Target, a phage-related minor tail protein from Mannheimia haemolytica: MATGASSEDMAKIAISSMQQFGIKEEDIGRALDMAVAAGQAGSFELAYMASWLPQQMAAAKQAGLSSIEGFERLLIANQQARVTAGTSDEAGNNLVNLLGKITAKETNERFKNIEYKSVEDQT

Starting binder, a 116-residue nanobody: QVQLQESGGGLVQAGGSLRLSCAASGNIRSFNAVGWYRQAPGKEREFVAGILLSTPLYADSVKGRFTISRDNAKNTVYLQMNSLKPEDTAVYYCAALRADEDPGYWGQGTQVTVSS

This is the structural model for those sequences.
């Protein structure tokens, strides 16, 4: 199946993976092959990866993801997010929000009221 | 509508293992992320491990030593902690999170103390 991605999309993914996840030049081909395969196997297409991965990798880096292994995990997460979302943009944005919430900095500041929700909700 | 309850904490010697459990009273599968955080005295709460949708995530400090898993039939999330170090001493909290604007749900915490 031919990819739906432009050379510009592939370049954005490559540059971002190097900048954010420290993926070395020698591994970029493999990282791009992973992205193409994920887009072919799932509903989160490569063009949307180009739109969302740069921001997602920045957030995921804060959660301890890096390298080619972390990149693969992020690709999988986008495909899972697409299953429950109505659009690829919604999926991409939802994942950014989840990554932001799971990090210690945002969690400490944004969830100061969270611990009481489970008590109220059970009643 | 979800209550989270951690268990499995305790005192353990360095190099030992513990398995933490987080039992949910509601449907844990309705959340986009579930995970574990810890807070040592005088420190900020930090991320330890989580399952984002179906993908496990680990903080660098615990990679290779901790394993997160989920048993959907028992509505429970587990954290297997091996090769424990004194710096792992903290109160460990379970959390369930959604992408939307709603606040997440947090357990009460369970103490893990690792003696040298």
């Amino acid at each position: 199946m031919a990819t739906g991605a432009s050379s510009e999309d592939m370049a954005k993914i490559a540059i971002s993976s190097m900048q954010q996840f420290g993926i070395k030049e020698e591994d970029i081909g493999r990282a791009l092959d992973m992205a193409v395969a994920a887009g072919q196997a799932g509903s989160f297409e490569l063009a949307y990866m180009a739109s969302w991965l740069p921001q997602q990798m920045a957030a995921a880096k804060q959660a301890g993801l890096s390298s080619i292994e972390g990149f693969e995990r992020l690709l999988i997460a986008n495909q899972q997010a697409r299953v429950t979302a109505g659009t690829s943009d919604e999926a991409g944005n939802n994942l950014v929000n989840l990554l932001g919430k799971i990090t210690a900095k945002e969690t400490n500041e944004r969830f100061k009221n969270i611990e009481y929700k489970s008590v109220e909700d059970q009643t | 509508q979800v209550q989270l309850q951690e268990s499995g904490g305790g005192l353990v010697q360095a190099g030992g293992s513990l398995r933490l459990s987080c039992a949910a009273s509601g449907n844990i599968r309705s959340f986009n992320a579930v995970g574990w955080y810890r807070q040592a005295p005088g420190k900020e709460r930090e991320f330890v491990a989580g399952i984002l949708l179906s993908t496990p995530l680990y903080a660098d400090s615990v990679k290779g030593r901790f394993t997160i898993s989920r048993d959907n039939a028992k509505n429970t999330v587990y954290l297997q902690m091996n090769s424990l170090k004194p710096e792992d001493t903290a109160v460990y909290y379970c959390a369930a999170l959604r992408a939307d604007e709603d606040p997440g749900y947090w357990g009460q915490g369970t103490q893990v103390t690792v003696s040298s």

The site is largely helical. Binder CDR2 lies against target L65, R73, A77, Q80, A81 and the leucines L95, L98 and L99. CDR3 meets target K101 and I102, and framework residues also cover I102. Numbering is sequential along each chain, not an antibody scheme, and every substitution is in the binder. All structures and binding outcomes here are computed rather than measured.

## Candidate 1

The predicted binding outlook for P103F is likely neutral. The CDR3 proline has no stable contact and phenylalanine only grazes target F111, apparently burying too little to matter. The starting design remains the running best.

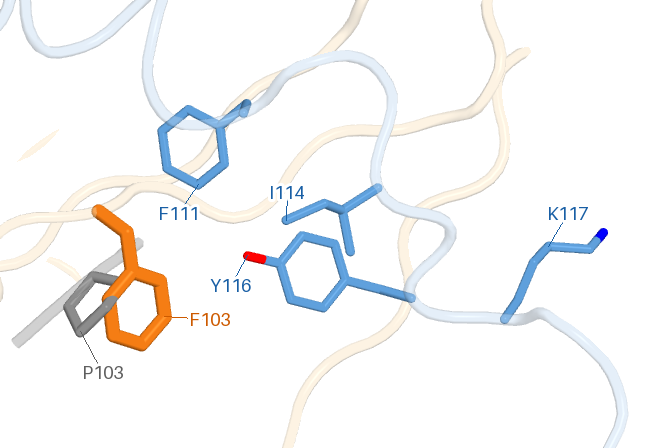
P103F near target F111, I114, Y116 and K117, with the old side chain gray, the new one orange and target residues blue. Only one of the repeated predictions is pictured each time, with dashes for its possible hydrogen bonds; some don't hold up in repeat predictions, and the text doesn't count them.

## Candidate 2

When D100S is put into CDR3, predicted affinity holds. Aspartate and serine both merely brush target K101, so the charge seems to contribute little. The substitution is not retained.

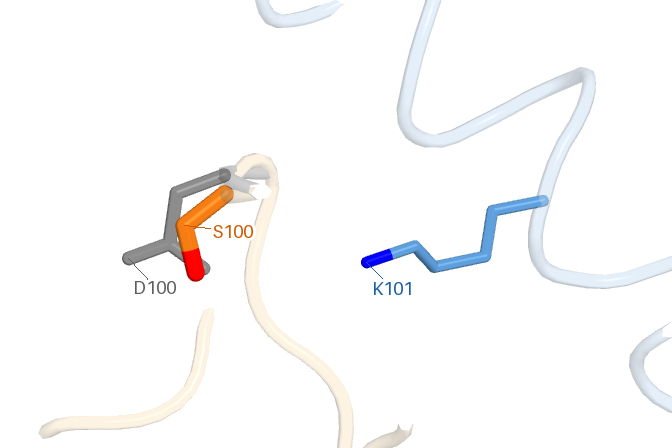
D100S beside target K101.

## Candidate 3

With L52F, predicted binding deteriorates sharply relative to the running best. The CDR2 leucine nestles among target L95, L98 and L99, whereas the phenylalanine variant cannot be placed reliably. The larger ring may be hard to accommodate in this background, and it is dropped.

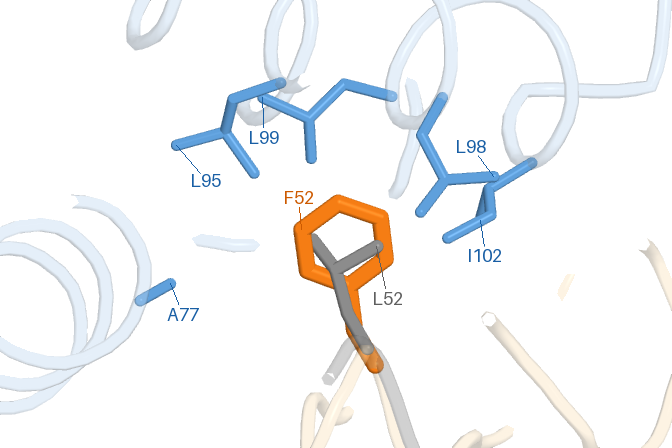
L52F with target L95, L98, L99 and I102.

## Candidate 4

Introducing N32D and L53F gives a predicted improvement in binding. Position 32, in CDR1, stays against target L98. Binder F53 keeps target Q80 and A81 and trades A77 for L98, while binder A33 and L52 gain target I102. Better hydrophobic coverage is a plausible cause, though neither substitution is isolated. This becomes the running best.

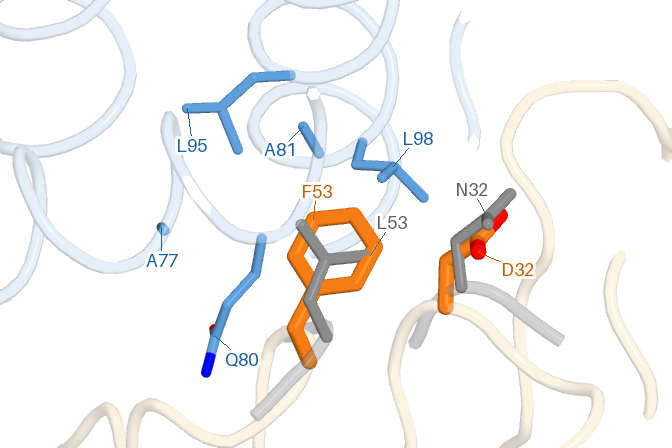
L53F and N32D with target A77, Q80, A81 and L98.

## Candidate 5

Engineered into the running best, L57R and D102P greatly loosen predicted binding. Binder L57 had covered target L65 and I102, and binder D102 had formed salt bridges with target K101 and R110. The variant has no dependable placement. A charge on a nonpolar patch or a constrained CDR3 backbone could be responsible, and both substitutions are dropped.

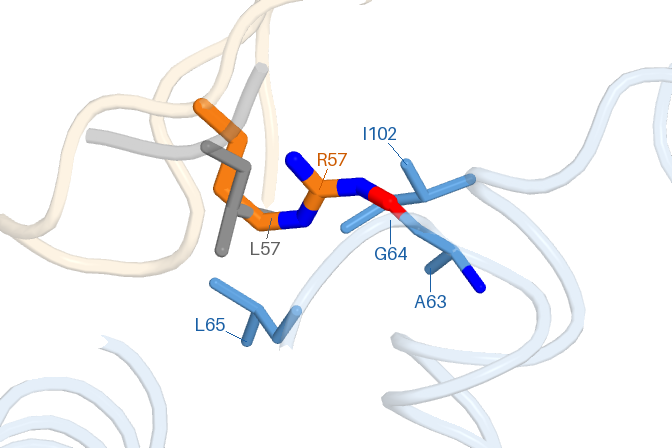
L57R with target A63, L65 and I102.

## Candidate 6

For F53M, E101R and D102Y, the predicted outlook is negative. Methionine loses the ring's contact with target L98, and tyrosine rests against target K101 without the salt bridges. Binder position 101 keeps its backbone hydrogen bond, which needs no particular side chain. The binder also moves, obscuring the cause, and the set is discarded.

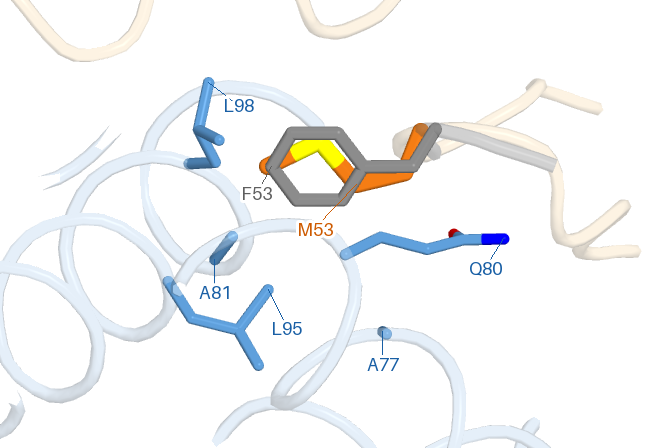
F53M with target Q80, A81 and L98.

## Candidate 7

When T55V, D102R and P103Y go in, predicted affinity holds. The binder repositions, and valine adds target A77 to the R73 contact. Binder R102 and Y103 make no lasting contacts, forfeiting the salt bridges and target I114 respectively. Gains and losses may cancel, and the running best stands.

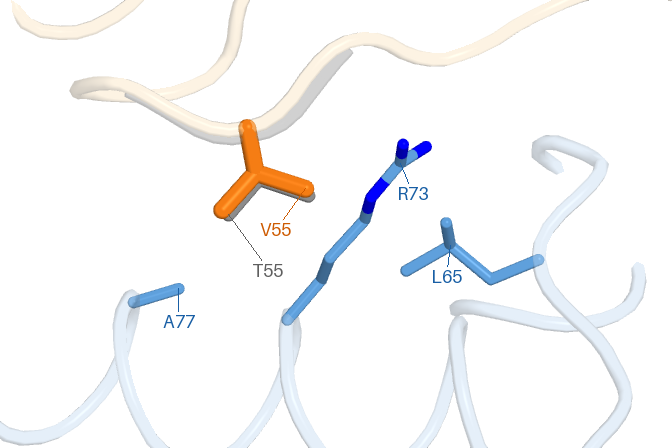
T55V with target L65, R73 and A77, the old binder overlaid on the new pose.

## Candidate 8

With P56D and D102Q, predicted binding persists unchanged. Aspartate only skims target R73, where proline had rested, and glutamine lightly meets target K101 and E106. The salt bridges from binder D102 again appear dispensable. Neither substitution is kept.

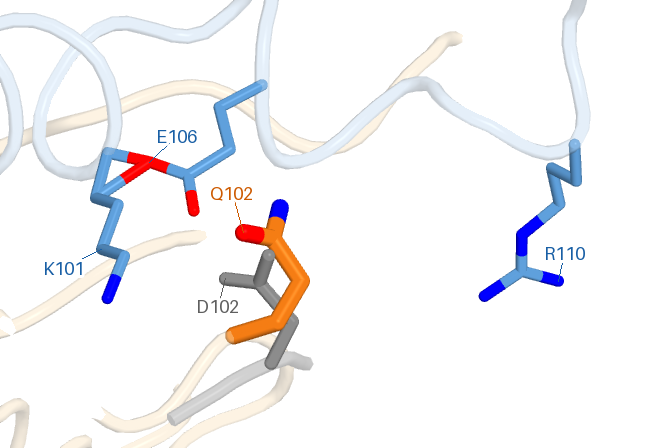
D102Q with target K101, E106 and R110.

## Candidate 9

Introducing T55D brings a predicted decline in binding. Aspartate forms a salt bridge with target R73 and contacts I76, but binder L52 loses target L99 and I102, and binder A33 also loses I102. The ion pair apparently fails to repay the disturbed hydrophobic packing, so threonine stays.

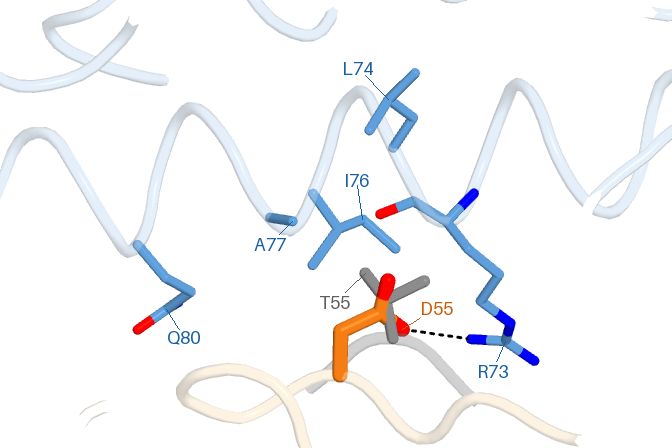
T55D with target R73, I76 and A77.

## Candidate 10

Built into the running best, T55L, P56V and L57Y loosen predicted binding considerably. Leucine reaches beyond target R73 to L65, L74 and A77, and tyrosine adds target A63 and L99. Valine hardly reaches R73, and binder L52 loses target I102. The broader contacts do not explain the decline, though crowding is possible. None is retained.

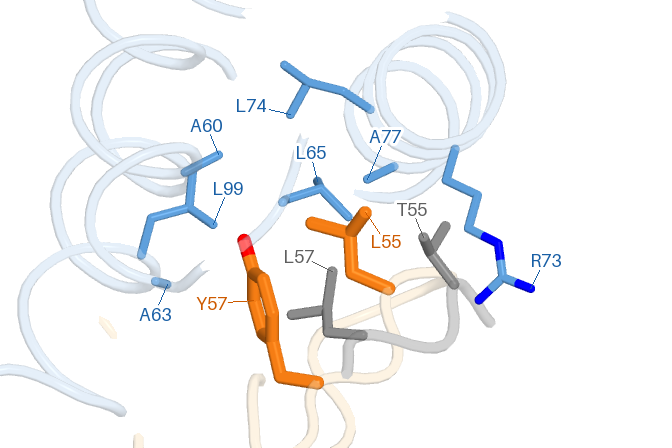
L57Y and T55L with target A63, L65, R73, L74, A77 and L99.

## Candidate 11

The predicted outlook for L52Q, F53I and D100N is strongly negative. In an altered orientation, glutamine hydrogen-bonds to the target A77 backbone and asparagine to target N94. However, binder position 52 loses target L99 and I102, and position 53 keeps only target Q80. Polar bonds seem a poor exchange for nonpolar burial here, and the set is dropped.

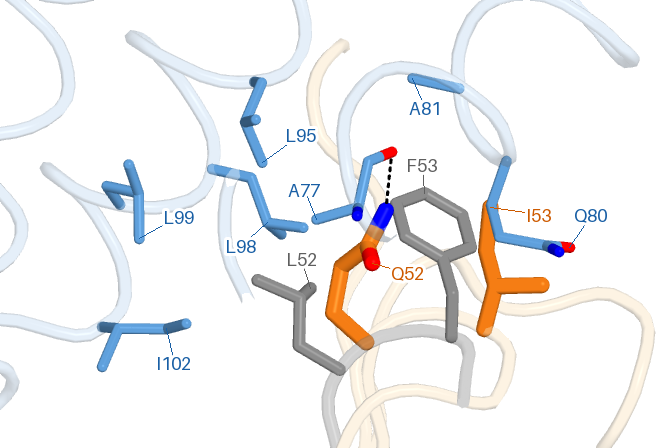
L52Q and F53I with target A77, Q80, L95, L98, L99 and I102.

## Candidate 12

When S54T, T55V and P103Y are put in, predicted affinity rises. Threonine leans on target Q80, where serine had hydrogen-bonded. Valine extends from target R73 to I76 and A77, a surface suited to a small nonpolar group, and tyrosine retains target I114. T55V and P103Y also appear in the neutral candidate 7, so the combination seems to matter. All three enter the running best.

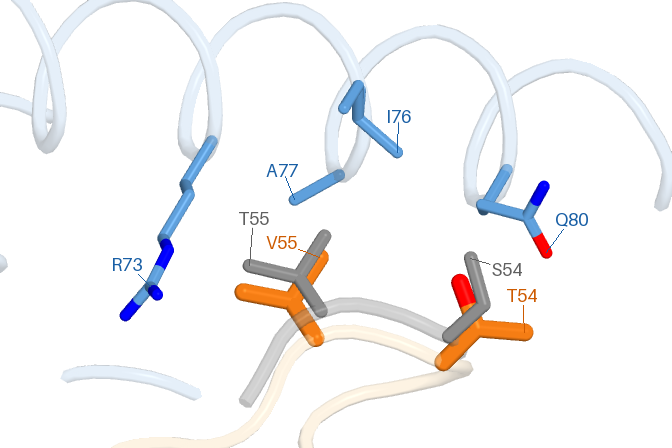
T55V and S54T with target R73, I76, A77 and Q80.

## Candidate 13

With L57P and D102S, predicted binding deteriorates steeply. Proline contacts target A63 but abandons L65 and I102, while binder position 102 remains marginal to target R110. Losing the leucine is the likelier cause, and the running best is unchanged.

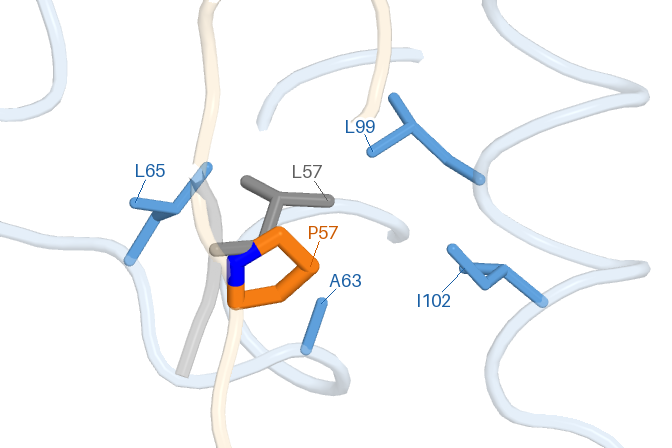
L57P with target A63, L65 and I102.

## Candidate 14

Introducing L52P, L97Q and Y103S produces a large predicted decline. Each replaces a substantial contact with a glancing one: position 52 leaves target L95 and L98, position 97 leaves target K101 and I102, and position 103 leaves target I114. The binder moves, and its R98 loses a backbone hydrogen bond to target K101. Widespread loss of packing probably accounts for the result, and none is kept.

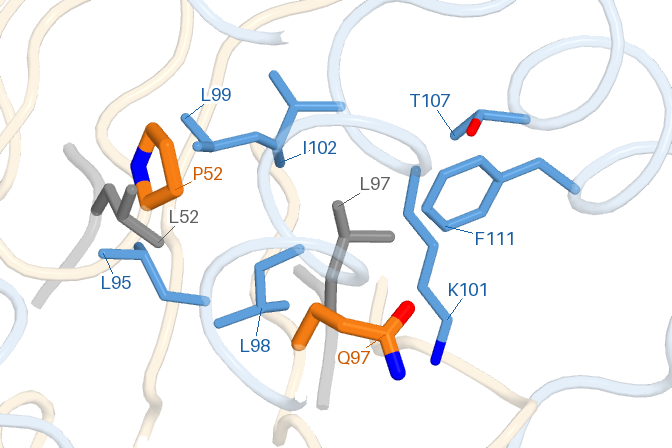
L52P and L97Q with target L95, L98, L99, K101 and I102.

## Candidate 15

Engineered into the running best, L97P, R98P and D102S preserve predicted binding. Binder P97 meets target F111 instead of K101 and I102, binder P98 maintains the backbone hydrogen bond to target K101, and serine makes no persistent contact. This stretch of CDR3 seems tolerant, but the substitutions are not carried forward.

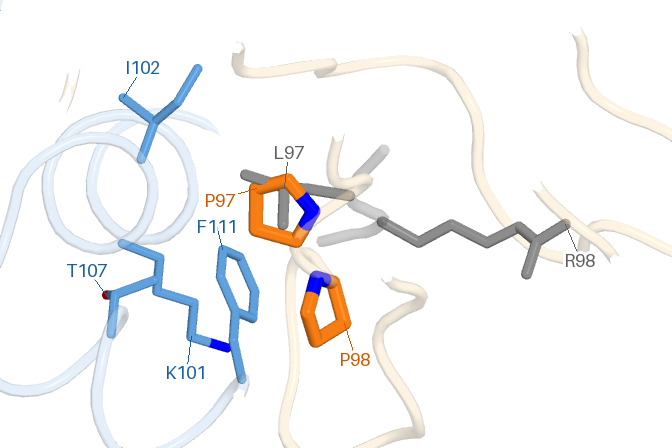
L97P and R98P with target K101, I102 and F111.

## Candidate 16

For D32Y, F53V and L57F, the predicted outlook is very poor. Tyrosine stays on target L98, but valine loses target A81 and L98, and phenylalanine loses target I102 as the binder reorients. Thinner CDR2 coverage is a likely reason, and the running best stands.

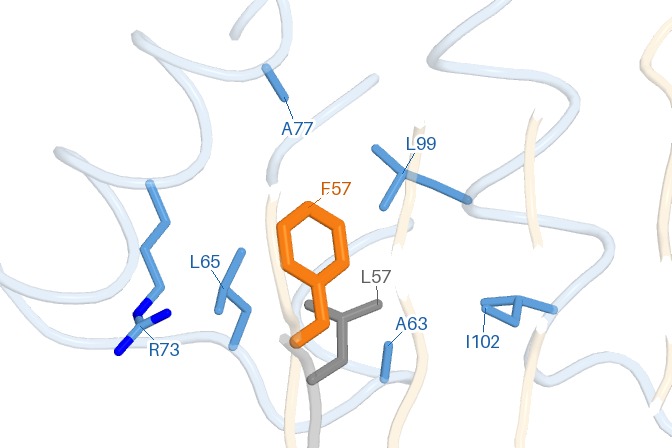
L57F with target L65, R73 and I102.

## Candidate 17

When L52F is put into the running best, predicted affinity rises. The ring gives up target L95 and L99, keeps L98 and gains I102. As the binder resettles, its F53 picks up target L95 and its F47 reaches target L65. The same substitution fared far worse in candidate 3, so the intervening changes, perhaps those at neighboring positions 53 to 55, appear to let the ring fit. It is retained.

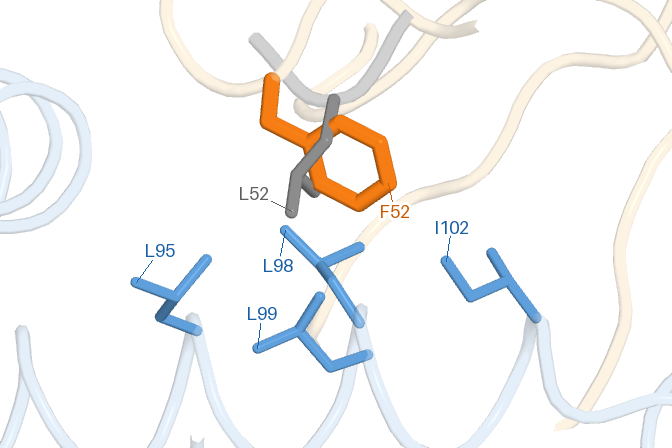
L52F with target L95, L98, L99 and I102.

## The final design

The best design overall carries N32D, L52F, L53F, S54T, T55V and P103Y: QVQLQESGGGLVQAGGSLRLSCAASGNIRSFDAVGWYRQAPGKEREFVAGIFFTVPLYADSVKGRFTISRDNAKNTVYLQMNSLKPEDTAVYYCAALRADEDYGYWGQGTQVTVSS

It is predicted to bind far better than the start, with a confidently modelled interface.

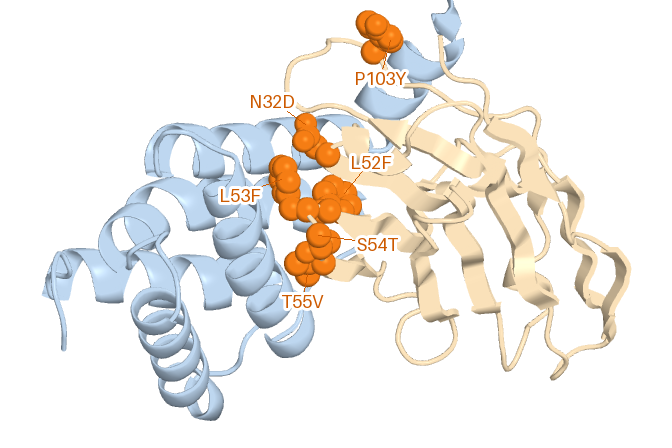
The whole final complex, target pale blue and binder pale orange, with side chains that differ from the start as orange spheres.

## What the target wants

The predictions favor hydrophobic coverage of target L65, L95, L98 and I102, supplied by CDR2 with framework Y37 and F47. Binder position 53 does best as phenylalanine, spanning target Q80, A81 and the nearby leucines. Position 52 suits leucine, or phenylalanine once its surroundings allow. The best design pairs T54 at target Q80 with a compact V55 against target R73, I76 and A77. Leucine is preferred at 57, where every replacement, always accompanied by other changes, belongs to a far worse candidate.

CDR3 holds target K101 through backbone hydrogen bonds and tolerates more side-chain variation, although Y103 ends up against target Y116 and K117. The predictions argue against aspartate at 55, proline or glutamine at 52, smaller side chains at 53, and trading nonpolar packing for salt bridges or hydrogen bonds.